The target was an Lrp/AsnC family transcriptional regulator from Sphingomonadales, annotated as a regulator for asnA, asnC and gidA.

Target sequence, possibly a single domain: MTAEAYQFDALDRQIVALLKQDGRITNQEIGVQVGATRAMVGARVQRMTECGALRIVAAADFSAYDYNLLIALGIKVTGRSAHDVAAELARLPEMFAVHTVTGAHQIEALVAVHEFGELAKTVMPALLKIEGLGEIDVAIATDIMTYNFDVGISR

The starting design was a 90-residue minibinder: MTRRVPSEEIIEKVRERMAAGELVVAFPLPGRDGEPVMFAVDPDSRLYVVEDDELREISPDEFSALVHGWRLLSVRVDDRGWAEARLEPA

This is the structural model for those sequences.
């Protein structure tokens, strides 16, 4: 709510600058570059996002790299436990999140890929090898291509 | 023969058309020859394939014939402007 209570210091500005350059940079990588621990960087990012001074949309920084796709999958499961299928899905490196859900689908997953061909060459063939997958809804967020990391002062 | 692996030039053109509101999204799927095939969807839910560095409108049956291992059941653009394709293993 009140970003006015949060004052950016030199470390915060360094963290924000690195996040703007590379939205996928890890807290550990930031720490190495700025001379801080991963835990210190994480606490700073959390504090800035909680007070509204920094907004990181994990799904939304494709414009900074020009080559990432973010894909939401809705997956029906047949003949197997949704939990077991979700566990197999979660082993795939491209899966950022895998959740069992109720409703029309039994699994929702979030996939991120770095290059045009990874979805086609790696992710989709790997899905075919998993027993019990039925219908899959593949949703690609169109607004992500115009979404920048909003890294800065809260409104 | 027909070329479906997109060049950097067509990828950039597709991005320009998406910025202009002429296309909603573009995405790759596995082709039958082992190479990715690039598809796109426009605001009216029309489906296209990239062939010979051009976009050609296709049907769900044509899509399924071009993609390895998956059959397209439907494609639509929802109220948020997101393209959603419903697929099943073939």
């Amino acid at each position: 709510m009140t970003a006015e209570a949060y004052q950016f210091d030199a470390l915060d500005r360094q963290i924000v600058a690195l996040l703007k350059q590379d939205g996928r940079i890890t807290n550990q990588e930031i720490g190495v570059q700025v001379g801080a621990t991963r835990a210190m960087v994480g606490a700073r990012v959390q504090r800035m996002t909680e007070c509204g001074a920094l907004r990181i949309v994990a799904a939304a920084d494709f414009s900074a790299y020009d080559y990432n796709l973010l894909i939401a999958l809705g997956i029906k499961v047949t003949g197997r436990s949704a939990h077991d299928v979700a566990a197999e899905l979660a082993r795939l490196p491209e899966m950022f999140a895998v959740h069992t859900v109720t409703g029309a689908h039994q699994i929702e997953a979030l996939v991120a890929v770095h290059e045009f061909g990874e979805l086609a060459k790696t992710v989709m063939p790997a899905l075919l090898k998993i027993e019990g997958l039925g219908e899959i809804d593949v949703a690609i967020a169109t607004d992500i291509m115009t979404y920048n990391f909003d890294v800065g002062i809260s409104r | 023969m027909t070329r479906r692996v997109p060049s950097e030039e067509i990828i950039e053109k597709v991005r320009e058309r998406m910025a202009a509101g002429e296309l909603v999204v573009a995405f790759p799927l596995p082709g039958r020859d082992g190479e990715p095939v690039m598809f796109a969807v426009d605001p009216d839910s029309r489906l296209y394939v990239v062939e010979d560095d051009e976009l050609r409108e296709i049907s769900p049956d044509e899509f399924s014939a071009l993609v390895h291992g998956w059959r397209l059941l439907s494609v639509r653009v929802d109220d948020r402007g997101w393209a959603e394709a419903r697929l099943e293993p073939a």

The site on the target combined a largely hydrophobic helical surface, from F116 to L128, with a strand from G134 to A141 and nearby loops. The strand offered backbone hydrogen bonds and two acidic side chains, E135 and D137. The binder paired its sixth strand with it and covered the helical surface with its first two strands and W70. Nothing was measured in an assay; all structures and effects on binding were computed.

## Variant 1: position 88

The edit E to R at position 88 was flagged as probably neutral for predicted affinity. The binder's E88, in the sixth strand, had lain against the like-charged E135 of the target. R88 removed that pairing but only grazed target G134 and formed no salt bridge. The starting design remained the running best.

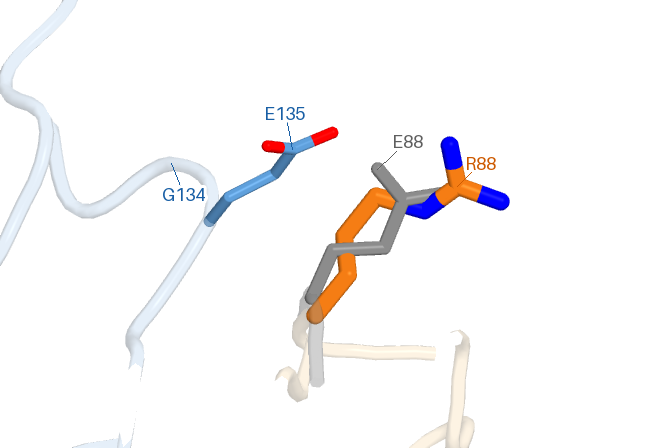
E to R at position 88 beside target G134 and E135, with the old side chain gray, the new one orange and target residues blue. These views use one predicted model apiece and draw its polar contacts as dashes; the description keeps to bonds found in a majority of the models.

## Variant 2: positions 38 and 80

With M to P at position 38 and R to D at position 80, the complex was predicted to form far less readily. Binder M38, in the second strand, had rested on target F116, while the loop residue R80 had no steady partner. The variant could not be placed reliably on the target. Proline may have disrupted the strand, but neither edit was tested alone, and both were dropped.

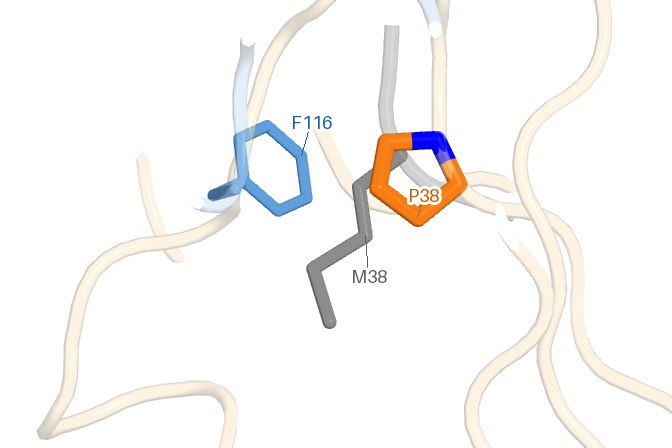
M to P at position 38 near target F116, with the variant laid onto the earlier pose.

## Variant 3: position 29

Judged against the running best, L to W at position 29 made little difference to predicted binding. Both side chains reached from the first strand to target M124, although the binder shifted and its I11 met target F149. The position appeared to tolerate a larger hydrophobic group without profiting from it, so L29 stayed.

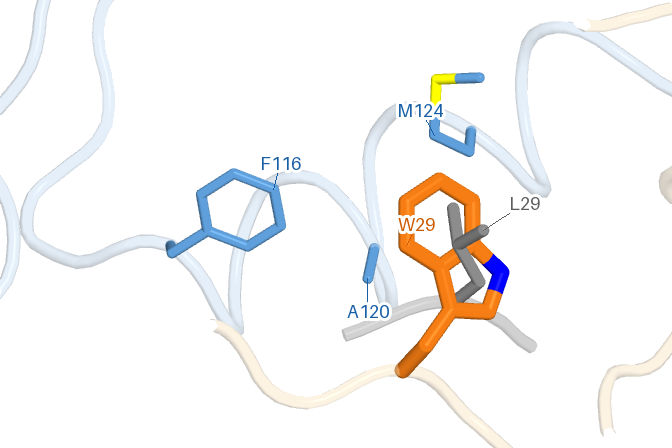
L to W at position 29, with target F116, A120 and M124.

## Variant 4: position 85

For A to L at position 85, the computed verdict was beneficial. This sixth-strand residue kept its backbone hydrogen bond to target V138, while the pose shifted and binder P28 gained contact with target A120. Leucine made no new contact itself, so it may have helped indirectly, by steadying the strand or reseating the binder. The edit was carried forward.

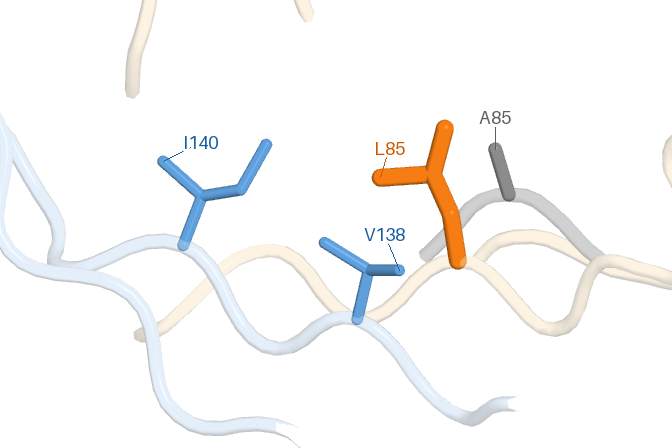
A to L at position 85, with target V138 and I140.

## Variant 5: position 28

Here P to A at position 28 kept modelled binding about steady. In the first strand, P28 had touched target F116 and A120, whereas alanine reached only F116. The binder moved, and its E84 left target A139. These losses apparently cost little, but P28 was retained.

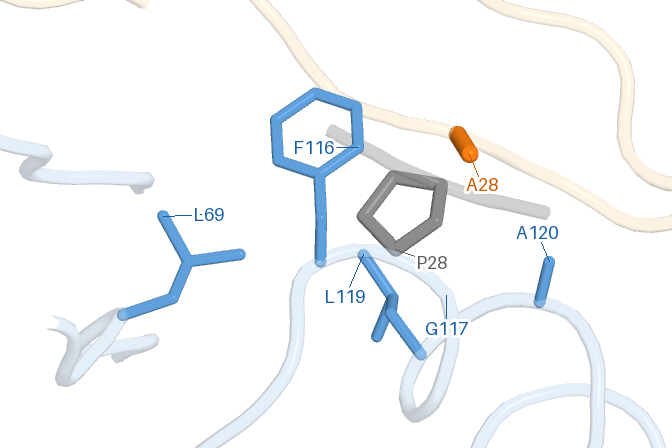
P to A at position 28, with target F116, L119 and A120.

## Variant 6: position 25

The edit V to I at position 25 brought no appreciable change in predicted binding. Both residues are branched and suit a strand, and both leaned on target I140. The extra carbon found no new partner, and V25 stayed.

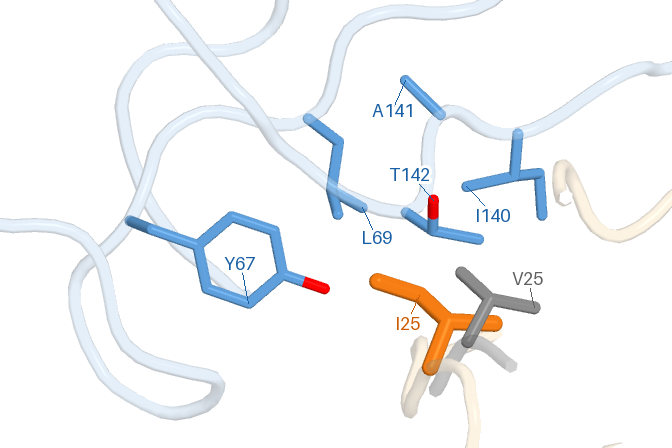
V to I at position 25, with target I140, A141 and T142.

## Variant 7: position 89

The edit P to W at position 89 was flagged for a predicted loss of affinity. At the end of the sixth strand, P89 had fitted against target L128 and G134; tryptophan kept only L128. As the pose shifted, binder G81 and W82 gained contacts with target T142 and L70, respectively, but binder L87 lost its packing against target I136. The bulky ring may have unseated this end of the strand, and it was not kept.

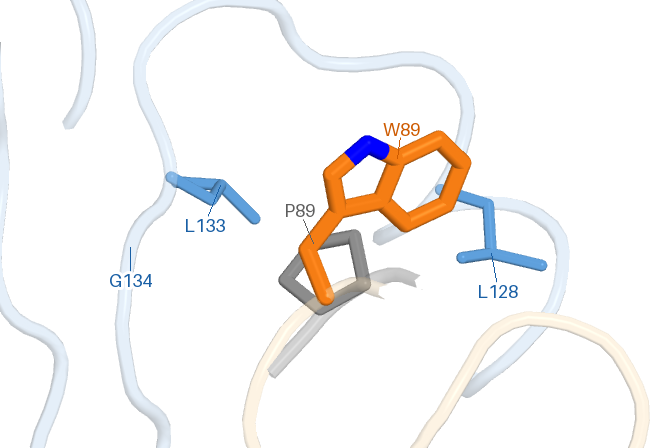
P to W at position 89, with target L128, L133 and G134.

## Variant 8: position 29

With L to D at position 29, the complex was expected to form less readily. In the running best, L29 lay against target L119 and M124, but the variant had no dependable pose. Placing a carboxylate against these nonpolar residues would probably strip it of water without compensation. L29 was retained.

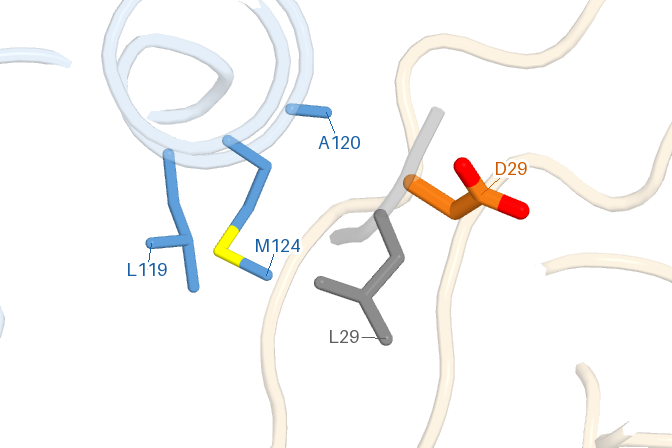
L to D at position 29 near target L119, A120 and M124, with the variant laid onto the earlier pose.

## Variant 9: position 84

Compared with the running best, E to H at position 84 conferred greatly improved predicted binding. E84, in the sixth strand, had touched target A139 and, in the starting design, had sat close to the acidic D137. Histidine kept the A139 contact and both packed against D137 and hydrogen-bonded to it. Binder R86 switched its salt bridge from target D137 to E135, binder E88 drew away from E135, and binder P6 met target F116.

Exchanging a negative charge for a hydrogen-bond donor probably suited the acidic strand, giving each of its carboxylates a partner. H84 joined L85 in the running best.

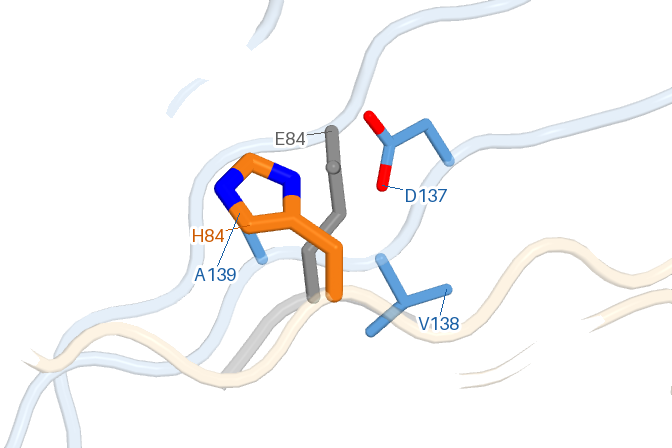
E to H at position 84, with target D137, V138 and A139.

## Variant 10: position 84

For H to Y at position 84, the computed verdict was detrimental. Tyrosine still touched target A139 but lost the hydrogen bond and packing with D137, and binder R86 returned from target E135 to D137. This suggested that a ring alone was insufficient and that histidine placed its donor better. H84 stayed.

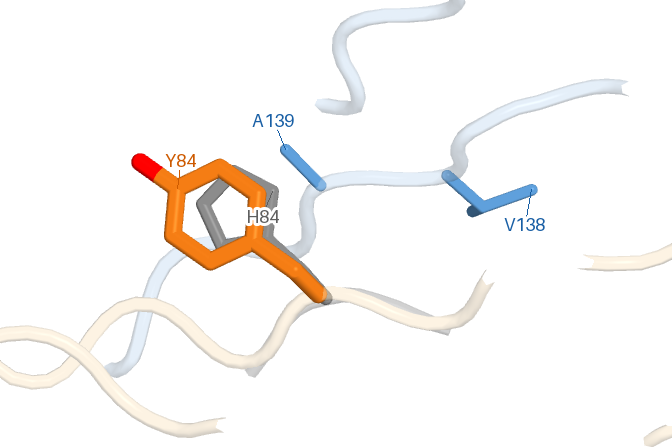
H to Y at position 84 near target V138 and A139, with the old binder laid onto the new pose.

## Variant 11: position 85

Here L to K at position 85 lowered predicted binding. Lysine kept the backbone pairing with target V138 and added packing and another hydrogen bond there. However, binder A83 lost its backbone bond to target I140, and binder H84 left target A139. The local gains seemed not to repay the disturbed strand pairing, so L85 was retained.

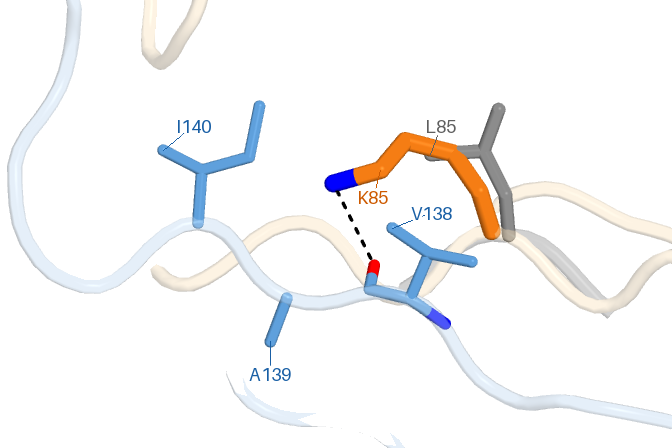
L to K at position 85 near target V138, A139 and I140, with the old binder laid onto the new pose.

## Variant 12: positions 27 and 88

Combining F to D at position 27 with E to R at position 88 gave about the same predicted binding. F27, in the first strand, had rested on target I140, whereas aspartate only brushed L69, F116, G117 and L119. R88 settled against target E135. Elsewhere, binder P28 gained a contact while P6 and P36 lost theirs. The edits may have offset each other or each mattered little, and neither was carried forward here.

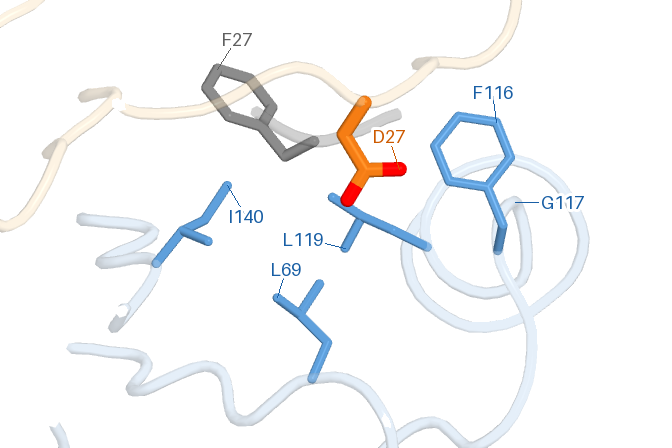
F to D at position 27, with target L69, F116, G117, L119 and I140.

## Variant 13: position 28

The edit P to I at position 28 was flagged as reducing modelled affinity. Proline had nestled among target F116, L119 and A120. Isoleucine made backbone hydrogen bonds with F116 and A120 but packed only against F116 and G117. Binder M18 and V24 gained contacts, while P6, P30 and P36 lost target F116, M124 and A120, respectively. Poorer coverage of the helical surface may have outweighed the gains, and P28 stayed.

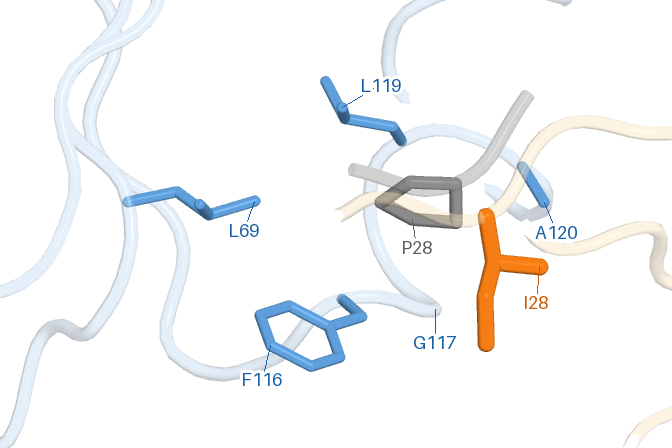
P to I at position 28, with target F116, G117, L119 and A120.

## Variant 14: positions 28 and 83

With P to M at position 28 and A to P at position 83, the complex was predicted to form less readily. M28 traded proline's packing on the helical surface for a backbone hydrogen bond to target A120. In the sixth strand, P83 kept a backbone bond to target I140 and packed against I140 and T142. Either the lost packing or the missing amide hydrogen of P83 could have been responsible. Both edits were dropped.

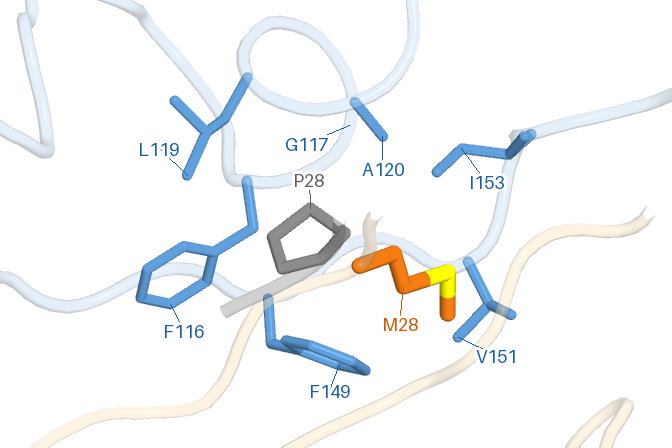
P to M at position 28, with target F116, L119, A120 and F149.

## Variant 15: positions 29 and 88

Against the running best, L to M at position 29 together with E to R at position 88 conferred improved predicted binding. M29 kept target M124 but gave up L119, and R88 only skimmed target G134. Farther away, binder G81 formed a backbone hydrogen bond with target T142, and binder W82 and L85 reached target L70 and I140, respectively, while binder P89 left target G134. This comparison alone could not divide the credit. Both edits were carried forward.

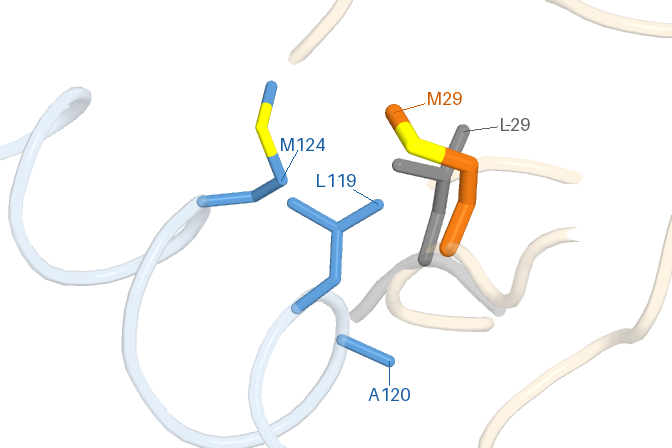
L to M at position 29, with target L119, A120 and M124.

## Variant 16: position 29

For M to L at position 29, the computed verdict was detrimental. Leucine regained target L119, but the binder shifted and its V24 and G81 lost their contacts with target T142. Because R88 remained, this reversal isolated a benefit of methionine in this background. Its flexible side chain may have let the binder engage target M124 and T142 together. M29 was retained.

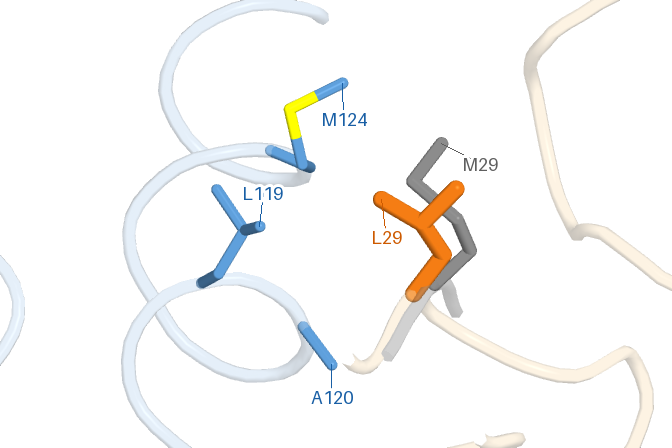
M to L at position 29, with target L119, A120 and M124.

## The overall best design

Variant 15 was the overall best, with predicted binding far better than that of the start. It carried L to M at position 29, E to H at position 84, A to L at position 85 and E to R at position 88.

Final sequence: MTRRVPSEEIIEKVRERMAAGELVVAFPMPGRDGEPVMFAVDPDSRLYVVEDDELREISPDEFSALVHGWRLLSVRVDDRGWAHLRLRPA

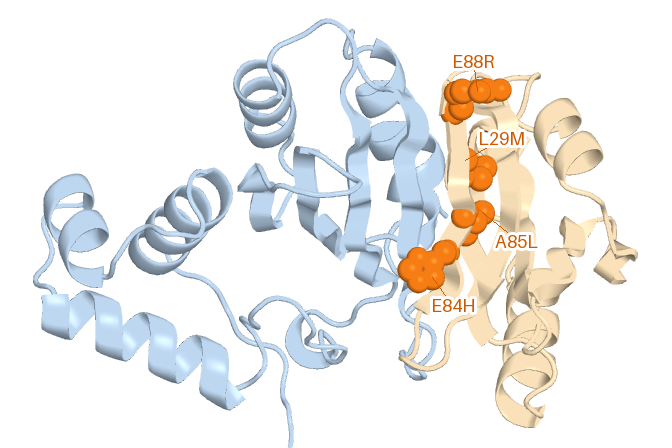
The final complex, with the target pale blue, the binder pale orange and side chains that differ from the start as orange spheres.

The predictions favored a binder that paired with the target strand and covered the adjacent hydrophobic surface. In the confidently modelled final interface, binder G81, A83, L85 and L87 made backbone hydrogen bonds to target T142, I140, V138 and I136, respectively. Binder P28, M29, P30, M38 and W70 covered the helical surface, while V25, F27 and W82 gathered around target I140.

The preferred binder side chains were histidine at position 84 for target D137, with R86 beside it pairing with target E135, leucine at position 85, and a flexible hydrophobic residue at position 29. Compact residues suited positions 28 and 89, and arginine at position 88 showed no benefit alone. The predictions argued against acids at positions 29 and 84, tyrosine at 84, lysine at 85 and added bulk at 28 or 89. They also counselled caution with new prolines inside strands, although these were tried only alongside other edits.